Mutating an antibody Fv against a peptidase S24/S26A/S26B/S26C domain-containing protein

The binder covered a largely hydrophobic surface, formed by several strands and the amino terminus, with a helix and loops at its edge. This surface belonged to a peptidase S24/S26A/S26B/S26C domain-containing protein from Alphaproteobacteria. All structures and binding outcomes here came from computation, and none from measurement.

Target sequence: MIRIYKITGNSMYPEYCDKDYLLVFTLFKKQFIKNNQNIVFIHSRLGLIIKKIVSIDYLNKTFCVKGNNSQSISSEMLGIINFSQIKGVPLLHIKNNSN

Starting Fv, the first baseline: VH: DVQLQESGPSLVKPSQTLSLTCSVTGDSSTKQIWSWIRKFPGNRLEYMGYVFLSRYTFYNPSLKSRISITRDTSKNQYYLDLNSVTTEDTATYYCANRVSGYWGQGTLVTVSA VL: DIVLTQSPATLSVTPGNSVSLSCRASQSVEMLLHWYQQKSHESPRLLIKFASILDSGIPSRFSGSGSGTDFTLSINSVETEDFGMYFCQQIQSDNPTFGGGTKLEIK

The two are predicted to dock like this:
């Protein structure tokens, strides 16, 4: 299933901007995630987040991520992410040409 | 630009397996959803299924256990296998990218004794 | 499965006039809808992606509108090269179904 999400706020600035759209392939088999994969999830404080997986705990169904660049939030600030927070895999970033 | 081209036999006998190849040229992101679609005589389009990341698949329930779609990223190719064909499987077969909406040229496959 | 209903089935038009083609979905597909043109002996050609985005190289007389369940393809000042079949496809669900098509023919 494909879902479309509207990006709100600046939690992923400058890679992803407010009012941009993101197409997501919704995962139904979350055990198939792997290291170095970009993943879309809902963060409790920051909302919709796209980050690269750096480690996975399949027993506890958790994972950790890293930032995409020097302006990104560090993995320590994001903490441990639960599989229940996963939305899916990013397919397409549709930039909104703001003024 | 990405281009898609179908290849395979134009004639298949009933009960045999129809096997087609889609060759992708240009930039082929691994995050693309690679589809097979067929057009029957009379202009009816049927979505057959897709493969994503070489492991996530969908198959139209009308084709269920008869269909398999696979990808070889090293060759920039993906494949359709449709087993146990009948004359009702006669159609033009297209490969396509679901997200971009670009289709191949199409290949007519006739199922006939 | 999401059913896409296209209307009319056939549309006769004199070149130079404008037309609108309808595609209605049985449930919301958001903006995840493509429009295609298929002329005789050709593969489908993408016209409009994501309901309203004109694909590269498509003449500006084509436009798309709508979201959710009701979608429209508009052709402003139809040209002779525009005659053929037009299909909508939703790409949201696991079975990304097609509409039945609208045949655009010369009046």
């Amino acid at each position: 299933m494909i879902r479309i999400y509207k990006i709100t706020g600046n939690s992923m600035y400058p890679e992803y901007c407010d009012k941009d759209y993101l197409l997501v392939f919704t995962l139904f088999k979350k055990q198939f995630i792997k290291n170095n994969q970009n993943i879309v999830f809902i963060h409790s404080r920051l909302g919709l987040i796209i980050k690269k997986i750096v480690s996975i705990d399949y027993l506890n169904k958790t994972f950790c991520v890293k930032g995409n660049n020097s302006q990104s939030i560090s993995s320590e600030m994001l903490g441990i992410i639960n599989f229940s927070q996963i939305k899916g895999v990013p397919l397409l970033h549709i930039k909104n040409n703001s003024n | 630009d990405v281009q898609l081209q179908e290849s395979g036999p134009s004639l298949v006998k009933p009960s045999q397996t129809l096997s087609l190849t889609c060759s992708v040229t240009g930039d082929s992101s691994t995050k693309q959803i690679w589809s097979w679609i067929r057009k029957f005589p009379g202009n009816r389009l049927e979505y057959m299924g897709y493969v994503f990341l070489s492991r996530y698949t969908f198959y139209n329930p009308s084709l269920k256990s008869r269909i398999s779609i696979t990808r070889d990223t090293s060759k920039n190719q993906y494949y359709l296998d449709l087993n146990s064909v009948t004359t009702e499987d006669t159609a033009t077969y297209y490969c396509a990218n679901r997200v971009s909406g670009y289709w191949g040229q199409g290949t007519l496959v006739t199922v006939s004794a | 499965d999401i059913v896409l209903t296209q209307s009319p089935a056939t549309l006769s038009v004199t070149p130079g006039n404008s037309v609108s083609l309808s595609c209605r979905a049985s449930q919301s597909v958001e903006m995840l809808l493509h429009w295609y043109q298929q002329k005789s002996h050709e593969s489908p050609r993408l016209l409009i992606k994501f309901a309203s985005i004109l694909d590269s190289g498509i003449p500006s007389r084509f436009s798309g509108s709508g979201s959710g369940t009701d979608f429209t393809l508009s052709i402003n000042s139809v040209e002779t090269e525009d005659f053929g079949m037009y299909f909508c496809q939703q790409i949201q669900s696991d079975n990304p179904t097609f509409g039945g098509g609208t045949k655009l023919e010369i009046k």

Numbering runs sequentially along each chain, following no antibody scheme.

Trial 1. Glycine replaced heavy-chain Arg55, which lay against the target's Phe32. Proline replaced light-chain Ile91, which grazed target Ile2, and asparagine replaced light-chain Asp94, which hydrogen-bonded to the target's Met1 backbone. Predicted binding was far weaker. No reliable pose emerged, so the cause stayed unclear, although proline can distort a loop.

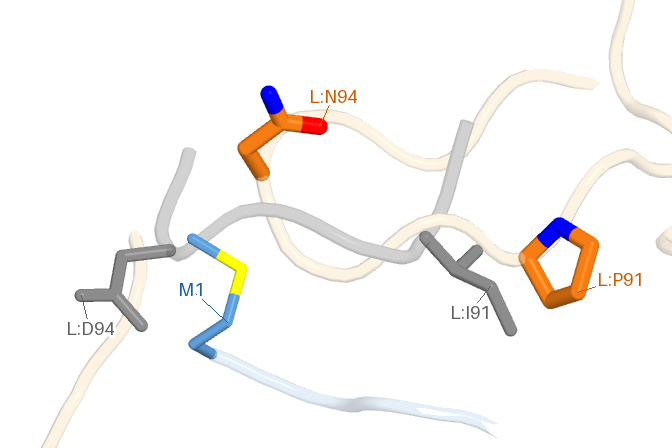
Light-chain Asn94 and Pro91 are shown with target Met1, with old side chains gray, new ones orange and target residues blue. Each close-up shows one of several predicted models, with close polar atoms joined by dashes; a bond that most other predictions lack is treated as absent in the text.

Trial 2. The light chain received aspartate in place of Glu30, which touched target Ile4, and valine in place of Phe50, which covered target Leu23, Leu92 and Ile94. Predicted binding was stronger, and this became the baseline. Asp30 kept its contact, while Val50 exchanged target Leu92 for Ile4. Light-chain Leu32 and Ile53 and heavy-chain Val99 also gained hydrophobic contacts, suggesting that smaller side chains let the surfaces settle closer.

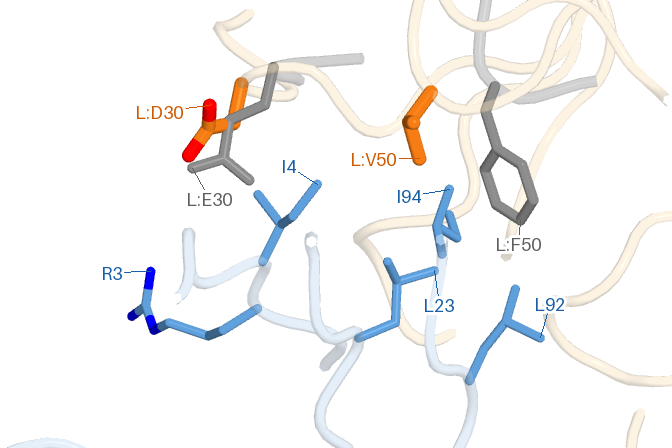
Light-chain Val50 and Asp30 are shown with target Ile4, Leu23, Leu92 and Ile94.

Trial 3. The heavy chain took valine in place of Lys31, isoleucine in place of Tyr56 and asparagine in place of Ser100. The old residues touched, respectively, the target's Gln37, its Phe25 and Phe28, and its Leu92. The combination was expected to help and was carried forward. Val31 made no lasting contact, Ile56 rested on target Phe32, and Asn100 only brushed target Leu92. Heavy-chain Gln32 gained a hydrogen bond to the target's Pro90 backbone, a possible source of the improvement.

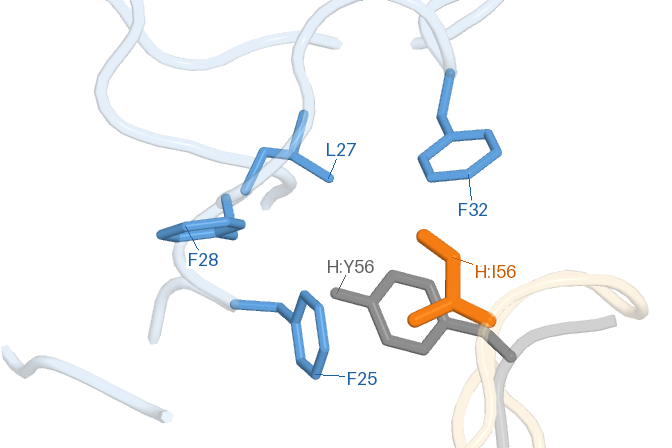
Heavy-chain isoleucine in place of Tyr56 is shown with target Phe25, Phe28 and Phe32.

Trial 4. Histidine replaced heavy-chain Tyr50, which touched target Phe25, and alanine replaced heavy-chain Leu53, which skimmed target Gln37. Tyrosine replaced light-chain Asp30, beside target Ile4. These mutations were expected to hurt badly. The complex could not be modelled with confidence, leaving poorer aromatic packing or crowding near Ile4 as guesses.

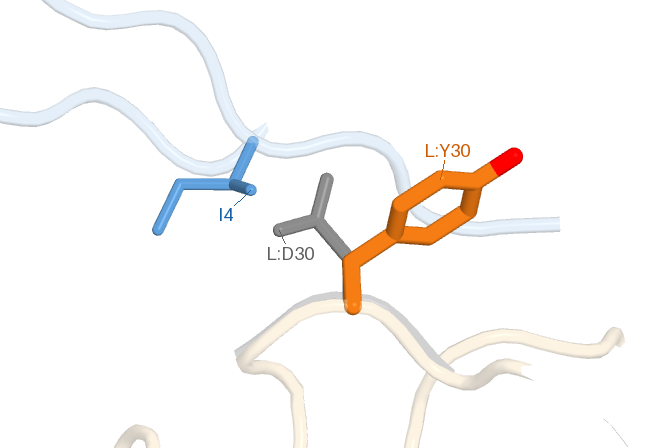
Light-chain tyrosine in place of Asp30 is laid onto the baseline pose beside target Ile4.

Trial 5. Phenylalanine returned in place of light-chain Val50, which now touched target Leu23 and Ile94. Glutamate replaced light-chain Gln92, which lay against target Met1 and shared a backbone hydrogen bond with target Ile2. Predicted binding fell sharply. Glu92 kept the bond but left Met1. Phe50 regained target Leu92, yet heavy-chain Gln32 lost its bond to target Pro90, perhaps because the ring shifted the whole Fv.

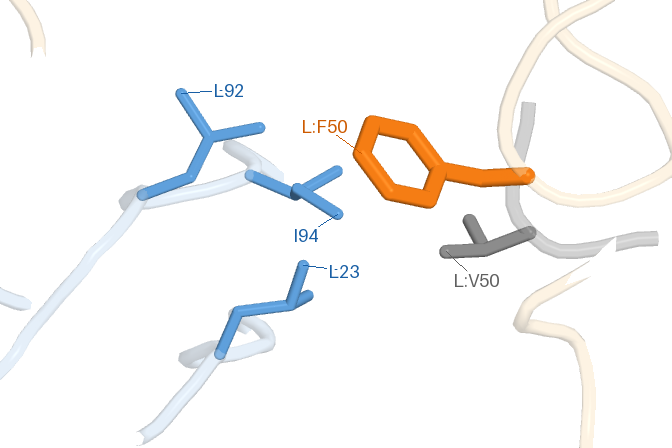
Light-chain phenylalanine in place of Val50 is shown with target Leu23, Leu92 and Ile94.

Trial 6. In the heavy chain, asparagine replaced Gln32, which engaged target Pro90 and Leu91, and valine replaced Phe52, which covered target Phe25 and Val89. Tyrosine replaced heavy-chain Arg55, which hydrogen-bonded to the target's Phe32 backbone and touched its Phe32 and Lys34. Predicted binding was weaker. Both hydrogen bonds survived, and Tyr55 removed a positive charge near Lys34. However, Val52 no longer reached Val89 and heavy-chain Ile33 left Phe25, so thinner hydrophobic packing may have outweighed that relief.

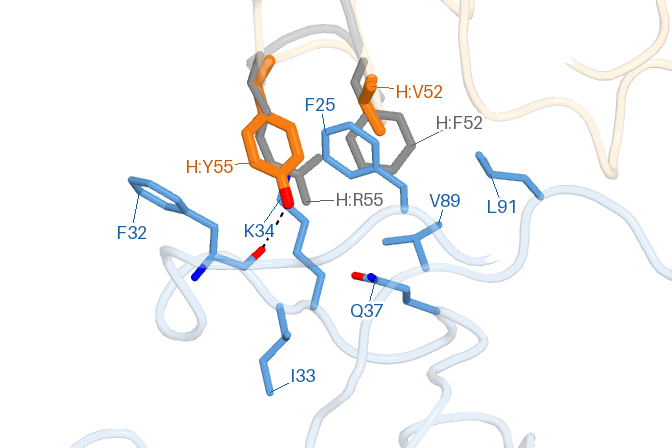
Heavy-chain Tyr55 and Val52 are shown with target Phe25, Phe32, Lys34 and Val89.

Trial 7. Threonine replaced heavy-chain Ile33, which spanned target Phe25 and Leu91, and leucine replaced light-chain Asp94, the partner of the target's Met1 backbone. The pair was expected to hurt greatly. Thr33 retained only Leu91, and Leu94 merely grazed target Met1 and Phe25. The likely cost was a polar group at a greasy spot, a side chain unable to hydrogen-bond at a polar one, or both.

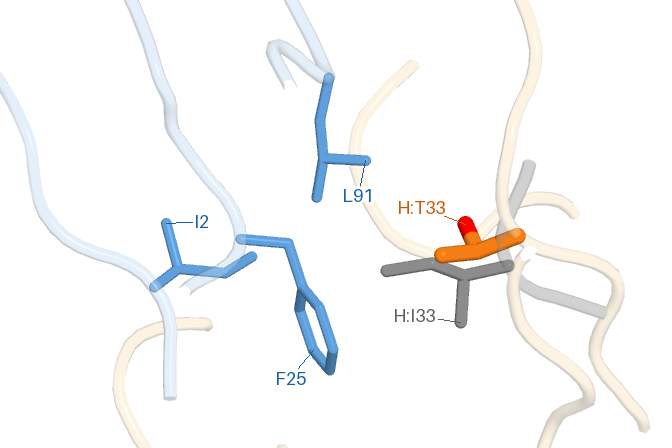
Heavy-chain threonine in place of Ile33 is shown with target Ile2, Phe25 and Leu91.

Trial 8. Tyrosine replaced heavy-chain Asn100, which scarcely reached target Leu92. The light chain took asparagine in place of Asp30, on target Ile4, and phenylalanine in place of Val50, on target Leu23 and Ile94. Predicted binding was much weaker. Tyr100 and Phe50 both met Leu92, and Asn30 kept Ile4. As in trial 5, heavy-chain Gln32 lost target Pro90 and Leu91, casting suspicion on the shared phenylalanine.

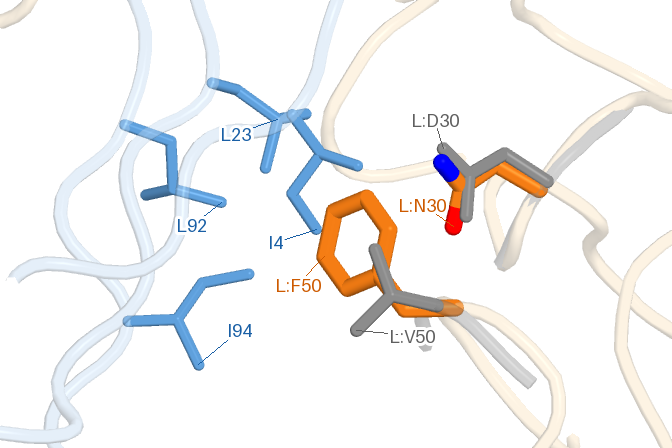
Light-chain Phe50 and Asn30 are shown with target Ile4, Leu23, Leu92 and Ile94.

Trial 9. Methionine replaced heavy-chain Arg55, at target Phe32 and Lys34, and phenylalanine replaced heavy-chain Arg98, at target Ile2. Histidine replaced light-chain Asp30, at target Ile4. A large drop in predicted binding followed. Phe98 still touched Ile2, but His30 had no steady partner and Met55 kept only its packing against Phe32. Light-chain Gln92 also lost its backbone bond to target Ile2, so the loss of two hydrogen bonds probably mattered.

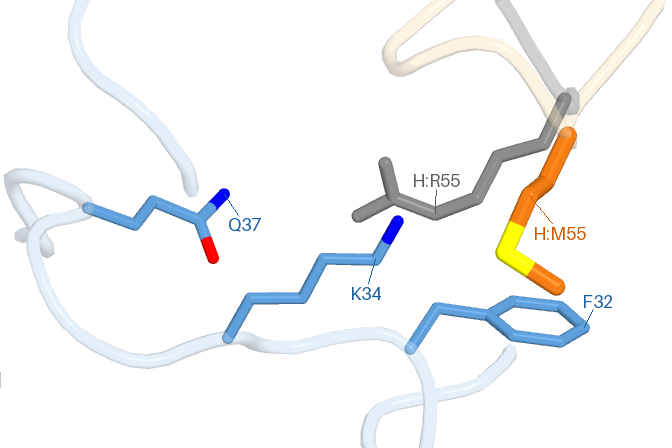
Heavy-chain methionine in place of Arg55 is shown with target Phe32, Lys34 and Gln37.

Trial 10. Serine replaced heavy-chain Arg55, which reached target Phe32 and Lys34, and threonine replaced light-chain Ile91, lightly touching target Ile2 and Leu23. The mutations were expected to hurt severely. No dependable pose was found. Serine may have been too short to bridge the gap, or Ile91 may have supported its own loop.

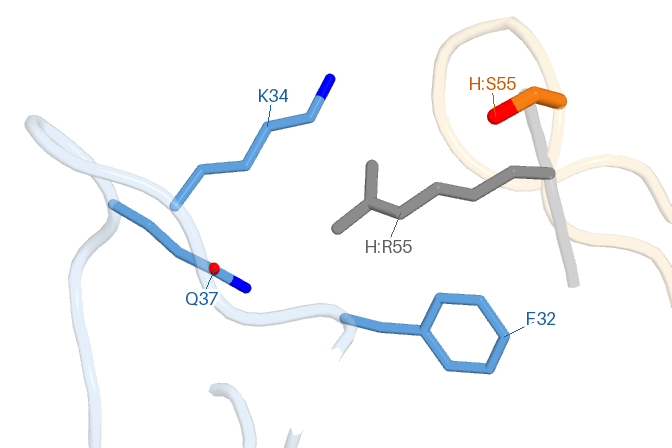
Heavy-chain serine in place of Arg55 is laid onto the baseline pose near target Phe32 and Lys34.

Trial 11. Leucine replaced heavy-chain Phe52, on target Phe25 and Val89. The light chain received isoleucine in place of Leu32, which touched target Ile2, Arg3, Ile4 and Leu23, and phenylalanine in place of Val50, on target Leu23 and Ile94. Predicted binding was far weaker. Without a trustworthy pose, contacts offered no explanation. Every new residue was hydrophobic, which hinted that shape mattered too.

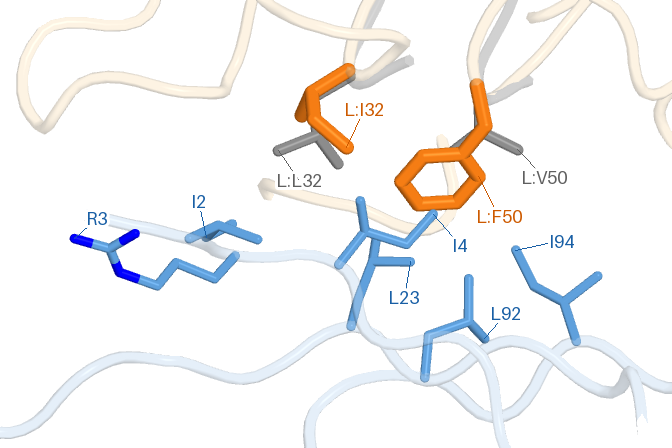
Light-chain Ile32 and Phe50 are laid onto the baseline pose near target Ile2, Ile4, Leu23 and Ile94.

Trial 12. Phenylalanine replaced both heavy-chain Ile33, on target Phe25 and Leu91, and light-chain Val50, on target Leu23 and Ile94. Glycine replaced light-chain Asp30, on target Ile4. This set was expected to hurt considerably. Phe33 added target Ile2 and Phe50 added target Leu92, while Gly30 lost touch. Heavy-chain Val99 and light-chain Leu32 each shed a contact, as though the rings held their neighbours away.

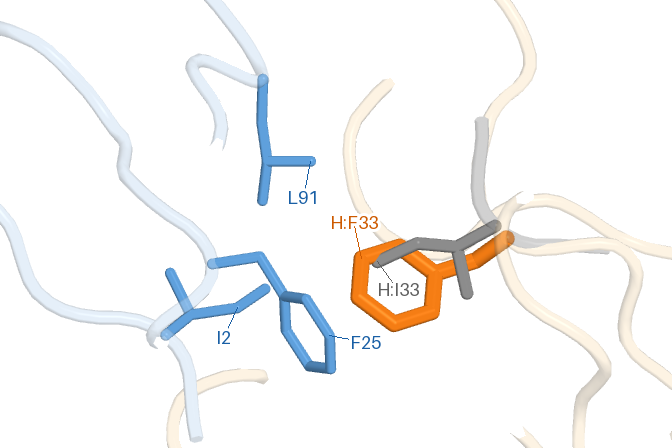
Heavy-chain phenylalanine in place of Ile33 is shown with target Ile2, Phe25 and Leu91.

Trial 13. The heavy chain took tyrosine in place of Ile56, against target Phe32, and glutamine in place of Arg98, against target Ile2. Phenylalanine replaced light-chain Val50, against target Leu23 and Ile94. Predicted binding weakened. The restored rings added target Leu27 and Leu92, but Gln98 made no stable contact, and heavy-chain Ile33, Arg55 and Val99 each lost one. Extra reach apparently failed to offset looser packing elsewhere.

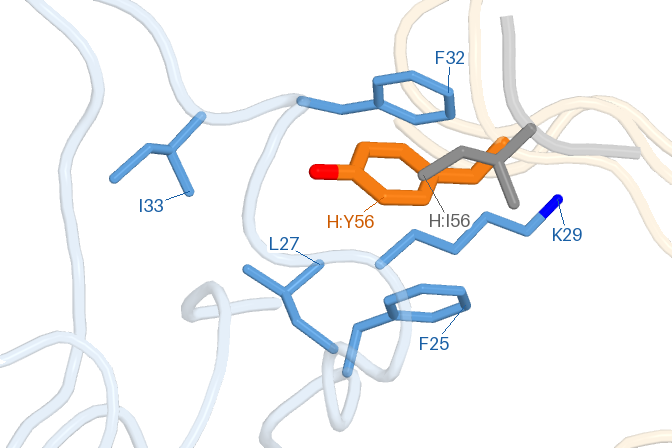
Heavy-chain tyrosine in place of Ile56 is shown with target Phe25, Leu27 and Phe32.

Trial 14. Leucine replaced heavy-chain Phe52, on target Phe25 and Val89, and serine replaced heavy-chain Arg55, on target Phe32 and Lys34. Threonine replaced light-chain Asp94, bonded to the target's Met1 backbone. Predicted binding dropped steeply. Leu52 kept only Phe25, Ser55 disengaged, and Thr94 moved to target Leu27. The hydrogen bonds to the target's Met1, Phe32 and Pro90 all disappeared, plausibly unmooring the edges of the interface.

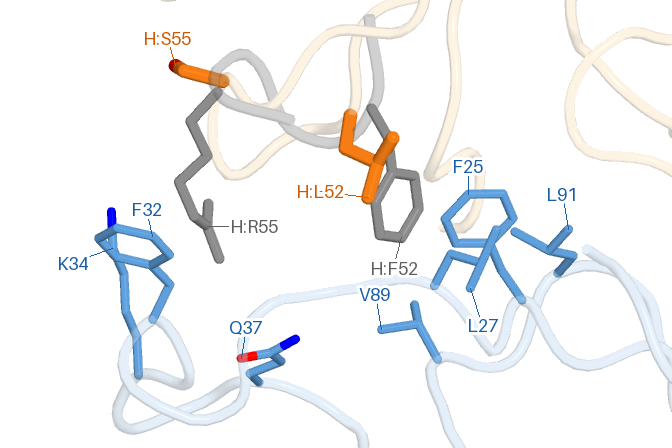
Heavy-chain Leu52 and Ser55 are shown with target Phe25, Phe32, Lys34 and Val89.

Trial 15. Tyrosine replaced heavy-chain Ile33, which contacted target Phe25 and Leu91, and leucine replaced light-chain Asp30, which contacted target Ile4. The pair was expected to hurt markedly. No credible pose resulted, although a bulky ring with a hydroxyl might have fitted poorly against that hydrophobic patch.

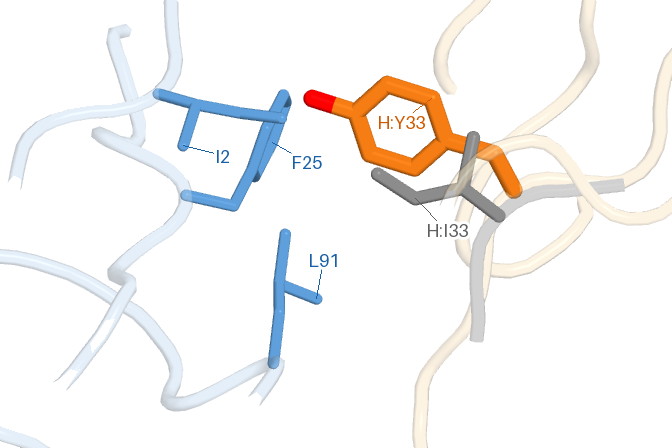
Heavy-chain tyrosine in place of Ile33 is laid onto the baseline pose near target Phe25 and Leu91.

The best design was the baseline from trial 3, carrying light-chain Asp30 and Val50 and heavy-chain Val31, Ile56 and Asn100. Its predicted binding was far stronger than that of the starting Fv, and its interface was modelled with moderate confidence.

Final Fv: VH: DVQLQESGPSLVKPSQTLSLTCSVTGDSSTVQIWSWIRKFPGNRLEYMGYVFLSRITFYNPSLKSRISITRDTSKNQYYLDLNSVTTEDTATYYCANRVNGYWGQGTLVTVSA VL: DIVLTQSPATLSVTPGNSVSLSCRASQSVDMLLHWYQQKSHESPRLLIKVASILDSGIPSRFSGSGSGTDFTLSINSVETEDFGMYFCQQIQSDNPTFGGGTKLEIK

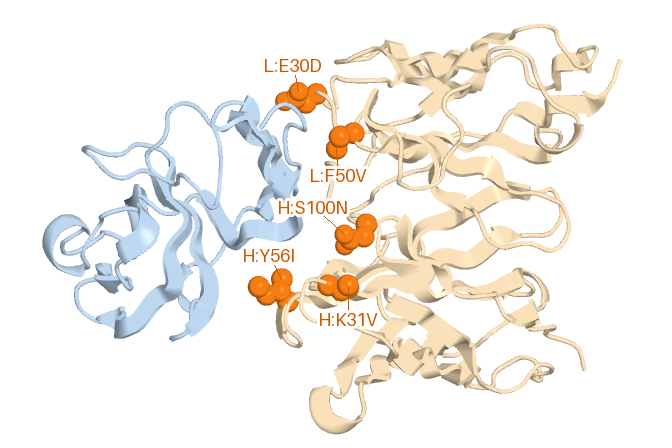
The final complex is shown with the target pale blue, the binder pale orange and mutated side chains as orange spheres.

Because mutations always came in groups, single-position preferences remained inferences. The predictions favored closely fitted hydrophobic side chains at the centre: heavy-chain Ile33, Tyr50 and Phe52 around target Phe25, heavy-chain Val99 on target Leu91 and Leu92, and light-chain Leu32 and Val50 around target Leu23. At the edges, they favored hydrogen bonds to the target's backbone, from heavy-chain Gln32 to Pro90, heavy-chain Arg55 to Phe32, light-chain Gln92 to Ile2 and light-chain Asp94 to Met1. They also favored keeping light-chain Asp30 beside target Ile4 and heavy-chain Arg98 against target Ile2. They argued against rings at light-chain 50 or heavy-chain 33, smaller residues at heavy-chain 52, and side chains at heavy-chain 55 that could not reach and hydrogen-bond to the target's backbone.